Q: The target is a bacterial plasmid stabilization protein, with this sequence: MKWTIHIVKQAGKTLWRIPQKDRGYILHALQEMERDPFGGDVEWLKDQPATFRRRVGNWRILFDAAAKNRVIIILDIKRRVSKTY

The starting binder is a nanobody, with this sequence: QVQLVESGGALVQPGGSLRLSCAASGFDLSSYNVRWYRQAPGKEREWVAGMIIVGGRTSYEDSVKGRFTISRDDARNTVYLQMNSLKPEDTAVYYCNVKFGPSYWGQGTQVTVSS

Co-folded model of the target and the binder:
């Protein structure tokens, strides 16, 4: 069963600025999410602008999901920022 | 036309119990993650509890864990917050929230815990 992925405009712009190697990993993760948005390294974000975060190397895909409609909205794609310092 | 309507807020004494309801119209609430928030006067709105669509998993803010329980009645398109062992610090306006791109909020229901 296939989920429909919608990428908001700003996340799409970010995706195209990401270095080609890392963009390839993110696109592969998006393809996996079409089959199962929760099968990868996914964390529930309890009090954040997005409901879920999928880890892809040093990148985070932030998204919401609607289970009955099988729709995923990609809200943001962020590089992990160092927590130290 | 998406709407969330909270109800069940009341004045109750410390140690009492209360069940809040969040009824949805215009969409199927069982498809979405649902959260409860609360806001006391002069304070920021804070997350209280949530239920995600994956496996019906729930989570609670530490100060309410063991006292509050979130549940769902799909036939009534409603989510509940059962609040036991209420304390004065639980006094707040309680809101339910659904997020799918935009965020959807109810109007809130006032809970007051006082002698």
């Amino acid at each position: 069963m296939k989920w429909t992925i919608h990428i908001v405009k700003q996340a799409g712009k970010t995706l195209w600025r990401i270095p080609q190697k890392d963009r390839g990993y993110i696109l592969h993760a998006l393809q996996e999410m079409e089959r199962d948005p929760f099968g990868g390294d996914v964390e529930w974000l309890k009090d954040q602008p997005a409901t879920f975060r999928r880890r892809v190397g040093n990148w985070r895909i932030l998204f919401d999901a609607a289970a009955k409609n099988r729709v995923i909205i990609i809200l943001d794609i962020k590089r992990r920022v160092s927590k130290t310092y | 036309q998406v709407q969330l309507v909270e109800s069940g807020g009341a004045l109750v004494q410390p140690g009492g119990s209360l069940r809040l309801s969040c009824a949805a119209s215009g969409f199927d609430l069982s498809s979405y993650n649902v959260r409860w928030y609360r806001q006391a006067p002069g304070k920021e709105r804070e997350w209280v509890a949530g239920m995600i669509i994956v496996g019906g998993r729930t989570s609670y803010e530490d100060s309410v864990k063991g006292r509050f329980t979130i549940s769902r009645d799909d036939a009534r398109n409603t989510v509940y917050l059962q609040m036991n062992s209420l304390k004065p610090e639980d006094t707040a306006v309680y809101y339910c929230n659904v997020k799918f791109g935009p965020s959807y909020w109810g109007q809130g229901t006032q809970v007051t815990v006082s002698s």

Where do the two meet?

A: The target offers a nonpolar strip of Ala65, Ala66, Ala67, Val71 and Ile73, flanked by Asp64 and Lys68. It also presents the aromatic residues Phe38, Trp44 and Phe52, and a loop from Leu45 to Ala50. The nanobody engages these with its three binding loops, CDR1 to CDR3, and its framework residues Tyr37 and Trp47. Numbering runs sequentially along each chain and follows no antibody scheme. All structures and outcomes here are computed predictions, with no binding measurements behind them.

Q: The first step makes one replacement in each binder loop: Asn33Pro/Arg57Glu/Lys99Arg. What happens?

A: Predicted affinity decreases sharply, so the start remains the running best. There, binder Asn33 rests against target Thr51 and Phe52, Arg57 grazes target Trp44, and Lys99 forms a salt bridge with target Asp64 and a hydrogen bond to the Pro49 backbone. The variant has no reliable modelled position. Proline may distort CDR1, but its effect is not isolated.

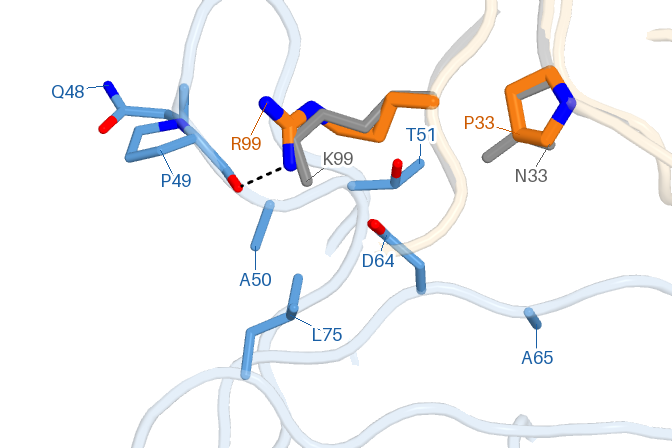
Lys99Arg and Asn33Pro near target Pro49, Thr51 and Asp64, with old side chains gray, new ones orange and target residues blue. Here and below, any dashes link polar atoms that lie close in one sampled model; the discussion ignores those that don't recur across predictions.

Q: What about Thr58Trp/Lys99His, in CDR2 and CDR3?

A: This is a much poorer predicted binder, and its placement is uncertain. Binder Thr58 only brushes target Trp44, and tryptophan adds considerable bulk there. Histidine is shorter than lysine and mostly uncharged, so it probably cannot maintain the salt bridge to target Asp64.

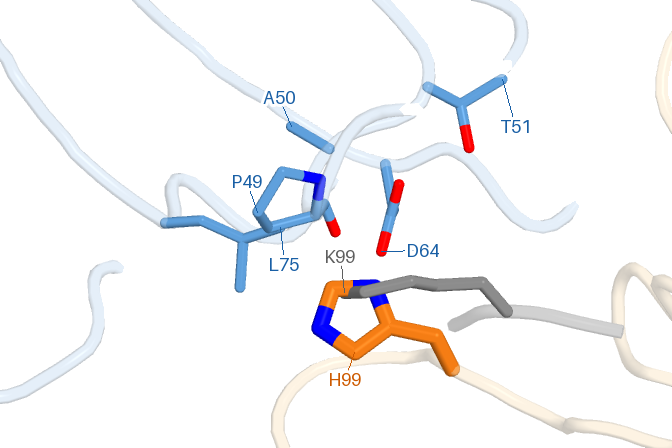
Lys99His beside target Pro49, Thr51 and Asp64.

Q: How does Arg35Asp/Ile53Arg, in CDR1 and CDR2, fare?

A: Predicted affinity decreases greatly, and no trustworthy complex emerges. Binder Arg35 normally donates a hydrogen bond to the backbone of target Lys46, which aspartate's side chain cannot do. The second replacement puts a charge where Ile53 lies against target Ala65 and Ala67. Either mismatch could be responsible.

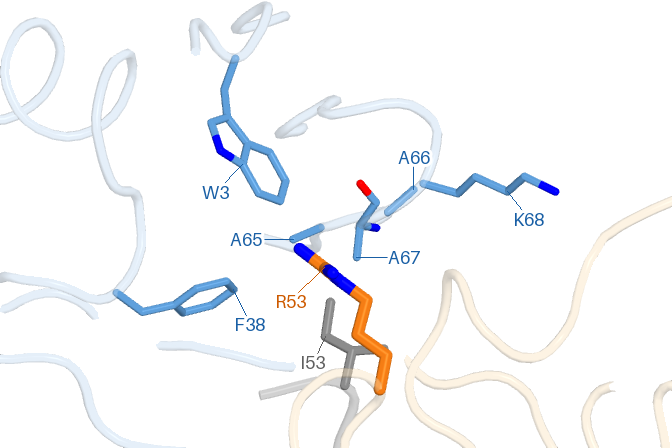
Ile53Arg overlaid on the earlier pose, near target Phe38, Ala65 and Ala67.

Q: And Tyr32Phe/Ile52Asn, in the same two loops?

A: Predicted affinity increases, and both replacements enter the running best. Binder Phe32 keeps tyrosine's contact with target Ala66, while Asn52 still touches target Trp44 and adds target Phe52. Nearby, binder Ile53 shifts from target Ala65 and Ala67 to Phe38 and Phe52, and binder Arg35 gains a hydrogen bond to the target's Ala50 backbone. The benefit may come from this resettling, though neither replacement can be credited alone.

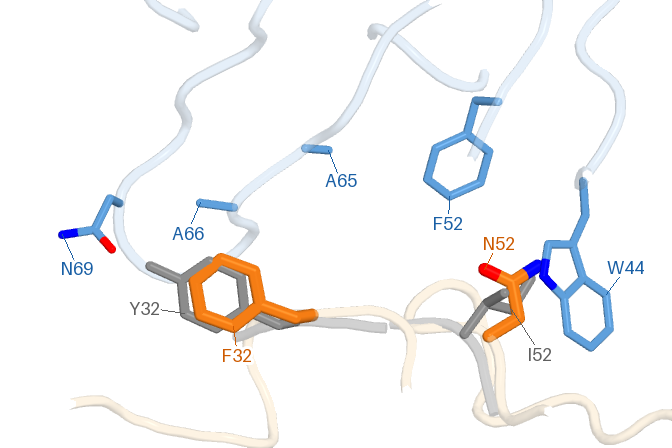
Ile52Asn and Tyr32Phe with target Trp44, Phe52, Ala65 and Ala66.

Q: What does Ser31Thr/Val54Glu/Phe100Leu do, across the three loops?

A: It makes a far poorer predicted binder, whose contacts cannot be read with confidence. In the running best, Ser31 hydrogen-bonds to the target backbone at Ala67 and Lys68, Val54 meets target Phe38 and Phe52, and Phe100 covers much of the nonpolar strip. Threonine's extra methyl may crowd those bonds, glutamate brings charge to an aromatic patch, and leucine offers less surface than a ring.

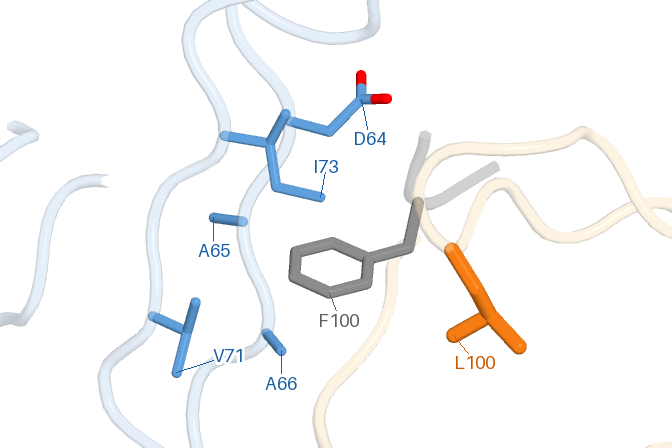
Phe100Leu superimposed on the earlier pose, by target Ala66, Val71 and Ile73.

Q: What comes of Asn33Glu/Ile53Asp, in CDR1 and CDR2?

A: There is a large decrease in predicted affinity. Binder Glu33 hydrogen-bonds to target Trp44 and Asp53 to the target's Ala67 backbone. However, both positions let go of target Phe52, position 53 also leaves target Phe38, and binder Ser31 loses its side-chain bonds to the target backbone. The new hydrogen bonds apparently cannot repay those losses and the cost of stripping water from two charges.

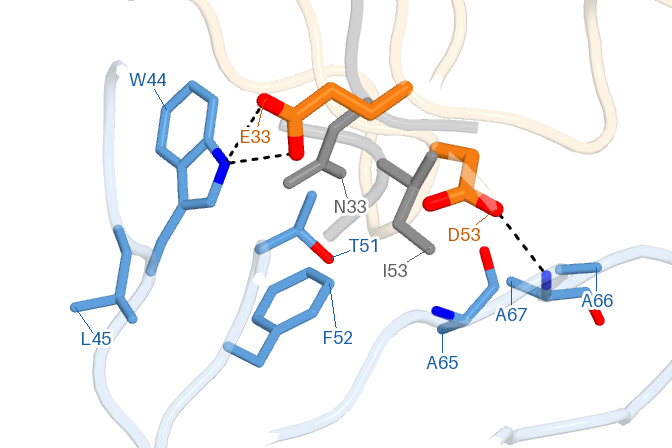
Asn33Glu and Ile53Asp among target Trp44, Thr51, Phe52 and Ala67.

Q: Suppose CDR1 takes Asp28Trp/Arg35Val?

A: The result is a much poorer predicted binder with no dependable pose. Binder Asp28 pairs with target Lys68 in the running best, while Arg35 bonds to the target backbone at Leu45, Lys46, Gln48 and Ala50. Tryptophan cannot form that salt bridge, and valine has neither arginine's reach nor its hydrogen-bond donors, so both anchors are probably lost.

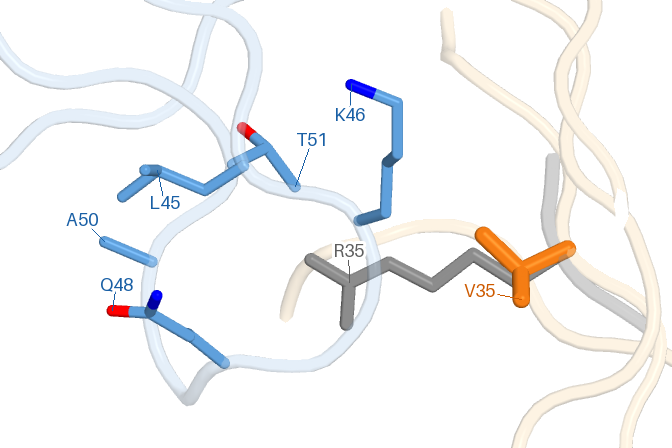
Arg35Val laid over the earlier pose, facing target Leu45, Lys46, Gln48 and Ala50.

Q: How about Ser59Leu/Lys99Thr, in CDR2 and CDR3?

A: Predicted affinity decreases steeply, leaving the binding arrangement unclear. The binder's small Ser59 sits against target Trp44 and Lys46, where leucine may fit awkwardly. Threonine at 99 is short and neutral, so it gives up the charge pairing with target Asp64, a plausible cause shared with the histidine variant.

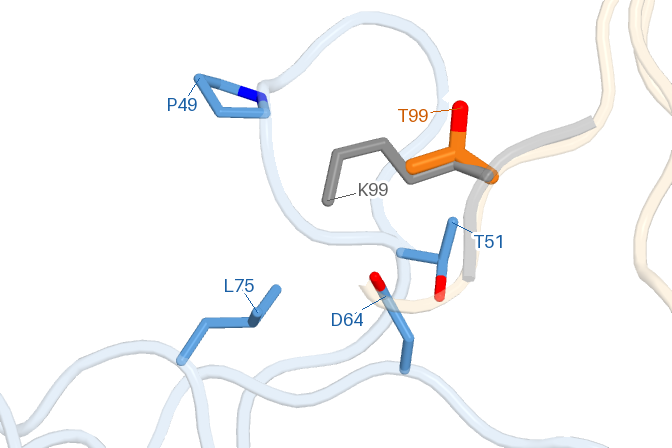
Lys99Thr placed on the earlier pose, near target Pro49, Thr51 and Asp64.

Q: What is the effect of Arg35Gln/Asn52Phe?

A: That variant is a far poorer predicted binder and cannot be placed reliably. Glutamine can donate hydrogen bonds, but probably cannot span the target's Leu45 to Ala50 loop as arginine's broad, charged tip does. The binder also acquires a large ring where Asn52 meets target Trp44 and Phe52, which may contribute.

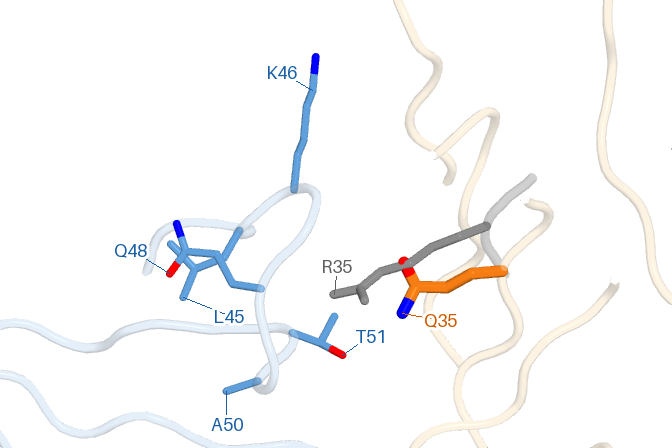
Arg35Gln beside target Leu45, Lys46, Gln48 and Ala50.

Q: And Asp28Ser/Asn52Phe/Lys99Arg?

A: Predicted affinity decreases. Binder Ser28 touches target Lys68 without the salt bridge, the new ring at 52 keeps asparagine's partners, and Arg99 preserves the bonds to target Asp64 and Pro49. Elsewhere, binder Arg35 and Trp47 lose hydrogen bonds to the target loop, and Val54 parts from target Phe52. These indirect losses may matter as much as the local one.

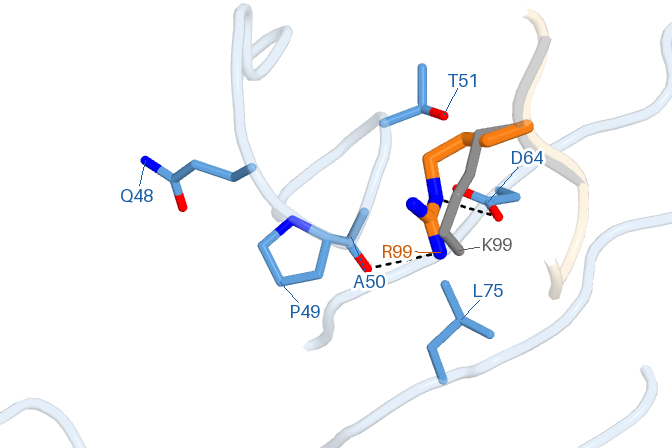
Lys99Arg with target Pro49, Ala50 and Asp64.

Q: Where does Ser31Ile/Thr58Ile lead?

A: It leads to a much poorer predicted binder, without a credible pose. Binder Thr58 has only a glancing contact with target Trp44, so suspicion falls on position 31. Isoleucine there removes the hydroxyl that bonds to the backbone of target Ala67 and Lys68, and adds branched bulk where the chains run close.

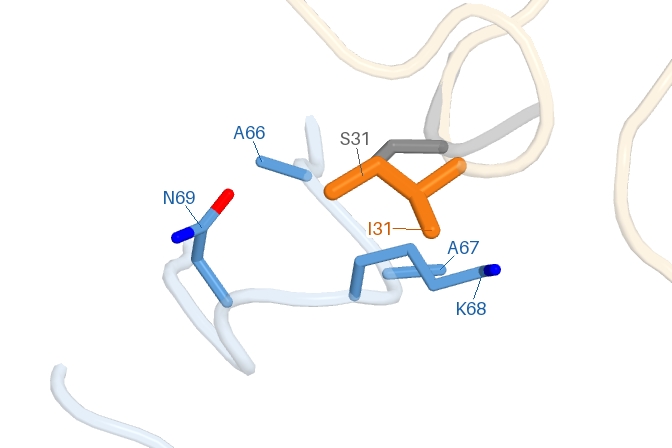
Ser31Ile overlaid on the earlier pose, next to target Ala67 and Lys68.

Q: What happens with Ile53Phe/Lys99Arg, in CDR2 and CDR3?

A: This is a better predicted binder and becomes the running best. Binder Phe53 holds target Phe38 and Phe52 while also reaching Ala65 and Ala67, joining two patches that isoleucine touches only separately. Binder Arg99 retains the bonds to target Asp64 and Pro49, and trades contact with Thr51 for Ala50. Binder Phe32 gains target Ala65, although Asn33 loses target Phe52. The larger ring is an appealing explanation, but it is never tried alone.

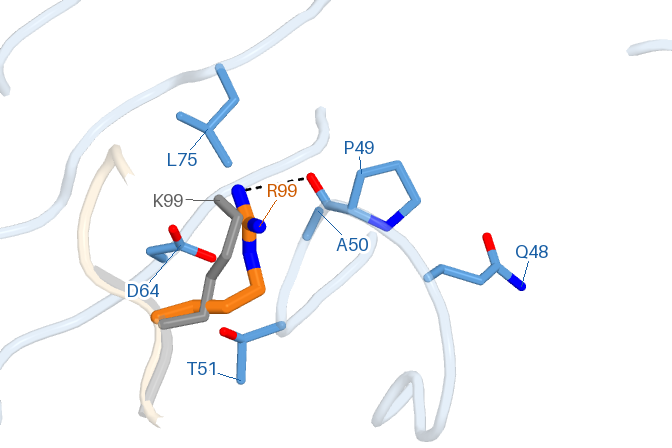
Lys99Arg near target Pro49, Ala50, Thr51 and Asp64.

Q: How does Asp28Thr/Arg57Glu/Pro102Val, one replacement per loop, compare?

A: Predicted affinity increases, and all three are carried into the running best. Binder Thr28 exchanges the salt bridge with target Lys68 for a hydrogen bond. Glu57 settles against target Trp44, which arginine only skims, and Val102 just reaches target Asp64, whereas proline has no consistent contact. Binder Phe100 stops touching that aspartate. These modest shifts do not clearly explain the gain.

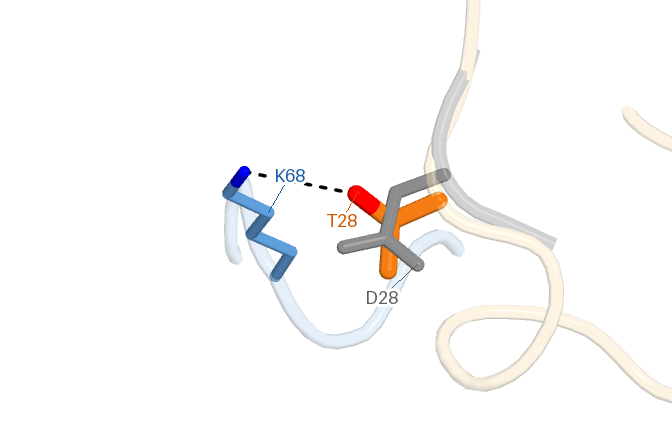
Asp28Thr beside target Lys68.

Q: What about Phe32Leu/Arg35Ser, both in CDR1?

A: The pair gives a poorer predicted binder. Binder Leu32 keeps target Ala66 but misses Ala65, and Ser35 makes no lasting contact, abandoning arginine's whole network on the target loop. Binder Ser31 and Trp47 also lose hydrogen bonds to the target backbone, suggesting that the smaller side chains loosen their surroundings too.

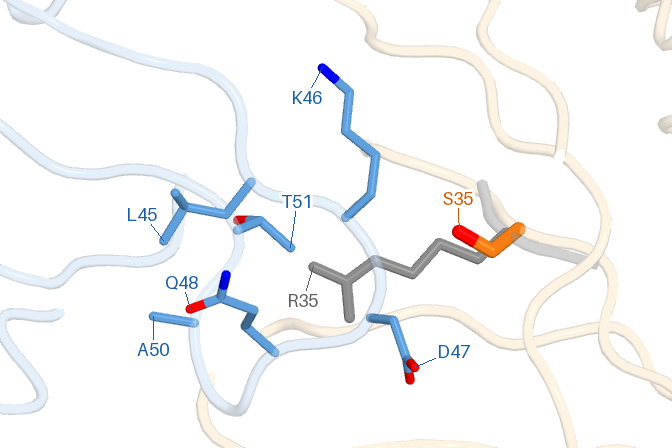
Arg35Ser opposite target Leu45, Lys46, Gln48 and Ala50.

Q: And Thr28Val/Ser59Tyr, in CDR1 and CDR2?

A: Here predicted affinity decreases. Valine resembles threonine in shape and still touches target Lys68, but has no hydroxyl to bond with it. Binder Tyr59 meets target Trp44 and Lys46, as serine does. Binder Asn33 gains contact with that tryptophan while Glu57 loses it, and Val54 slips off target Phe52, so the larger ring may be displacing CDR2.

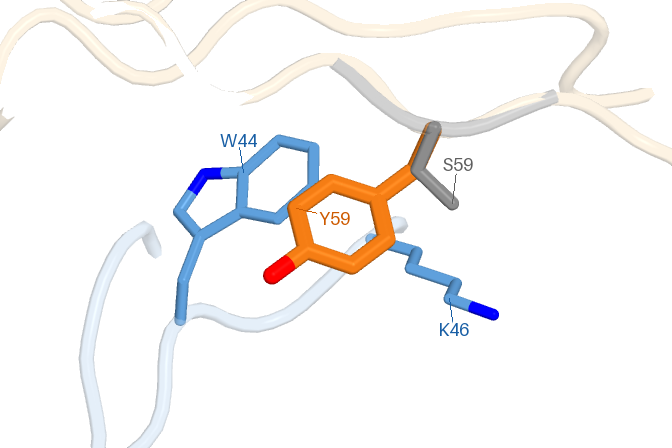
Ser59Tyr with target Trp44 and Lys46.

Q: What follows from Asn33Pro/Asn52Ile/Ser103Asp?

A: Predicted affinity decreases by a wide margin, which the contacts do little to explain. Binder Pro33 keeps target Thr51 and adds target Phe52, Ile52 stays on target Trp44, and position 103 in CDR3 has no stable contact either way. Binder Phe100 regains target Asp64, while Arg35 loses its packing against target Lys46 and Val54 leaves target Phe52. Both steps with Pro33 fare badly, hinting at a backbone penalty.

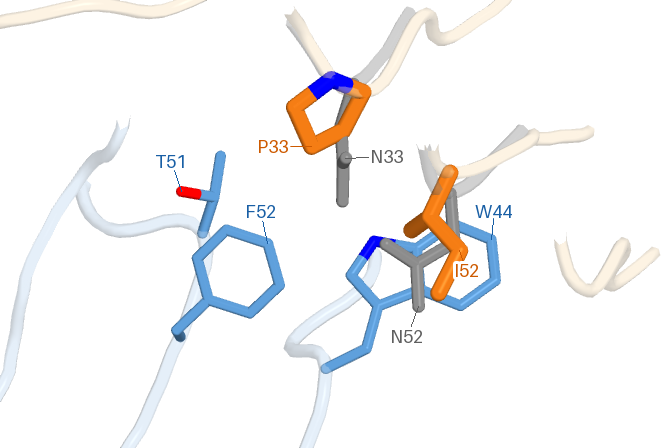
Asn33Pro and Asn52Ile near target Trp44, Thr51 and Phe52.

Q: What if two binder rings gain a hydroxyl, through Phe32Tyr/Phe100Tyr?

A: The design becomes a poorer predicted binder. Both rings lose target Ala65 while keeping Ala66. In CDR1, Thr28 no longer packs against target Lys68, and Ser31 loses a hydrogen bond to target Ala67. The nonpolar strip seems to suit plain rings, perhaps because it offers a hydroxyl little in exchange for lost water.

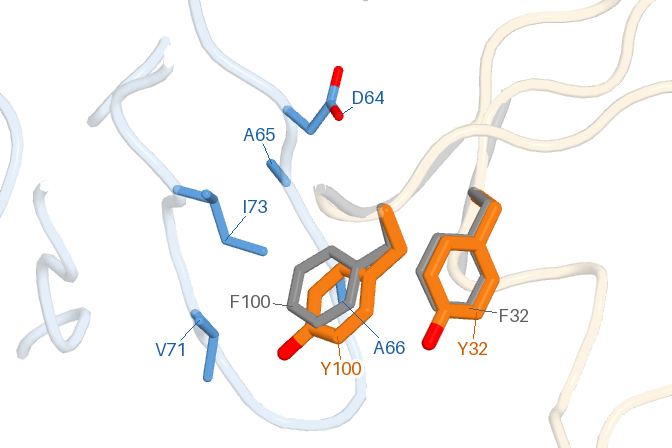
Phe100Tyr and Phe32Tyr over target Ala65, Ala66, Val71 and Ile73.

Q: How does Ser31Thr/Phe100Tyr turn out?

A: Predicted affinity decreases, so the running best stands. Binder Thr31 still touches target Ala67 and Lys68 but makes none of serine's hydrogen bonds, despite having a hydroxyl. Its methyl may spoil the geometry. Binder Tyr100 again misses target Ala65, and Thr28 again loses its packing against target Lys68, so either replacement could contribute.

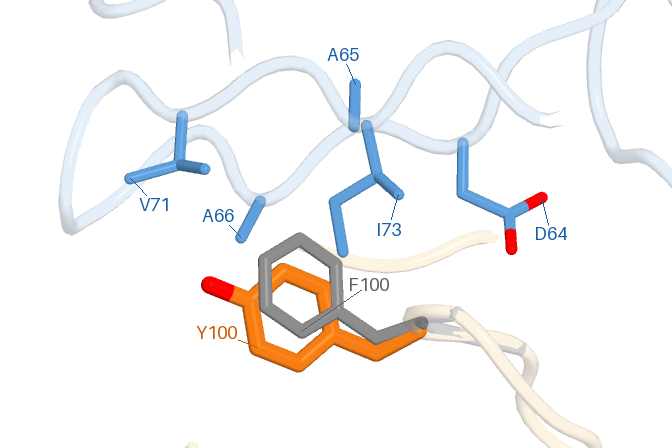
Phe100Tyr beside target Asp64, Ala65, Ala66, Val71 and Ile73.

Q: Which design is best overall?

A: The one carrying Asp28Thr/Tyr32Phe/Ile52Asn/Ile53Phe/Arg57Glu/Lys99Arg/Pro102Val. It is a far better predicted binder than the start, with a confidently modelled interface. Its sequence is: QVQLVESGGALVQPGGSLRLSCAASGFTLSSFNVRWYRQAPGKEREWVAGMNFVGGETSYEDSVKGRFTISRDDARNTVYLQMNSLKPEDTAVYYCNVRFGVSYWGQGTQVTVSS

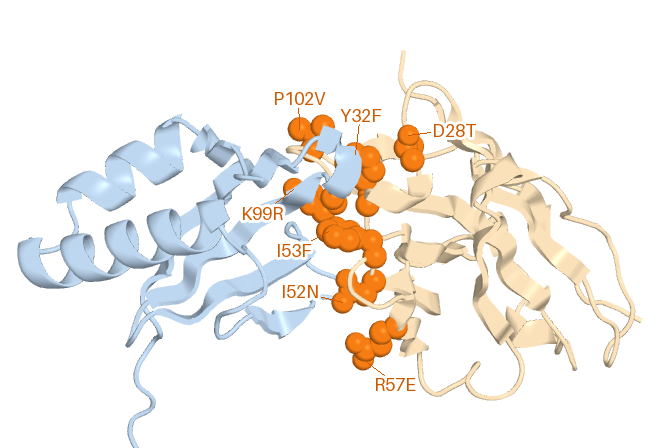
The whole final complex, with the target pale blue, the binder pale orange and side chains that differ from the start as orange spheres.

Q: What does this target want from a binder?

A: The predictions favor phenylalanine at binder positions 32 and 100 over the nonpolar strip, and at 53 to link that strip with target Phe38 and Phe52. They also favor precise polar anchors on the binder: Arg35 for the target loop's backbone, a small Ser31 for the backbone of target Ala67 and Lys68, and a long, positive side chain at 99 for target Asp64. A hydrogen-bonding residue at 28, together with Asn52, Val54, Glu57 and Ser59, completes the favored loops, while the unchanged framework Tyr37 and Trp47 hold target Asp47 and Lys46.

Since every step combines replacements, preferences at single positions remain inferences. With that caution, the predictions argue against charges at binder positions 53 and 54, proline at 33, branching at 31, tyrosine or leucine at 32 and 100, and short or neutral side chains at 35 and 99.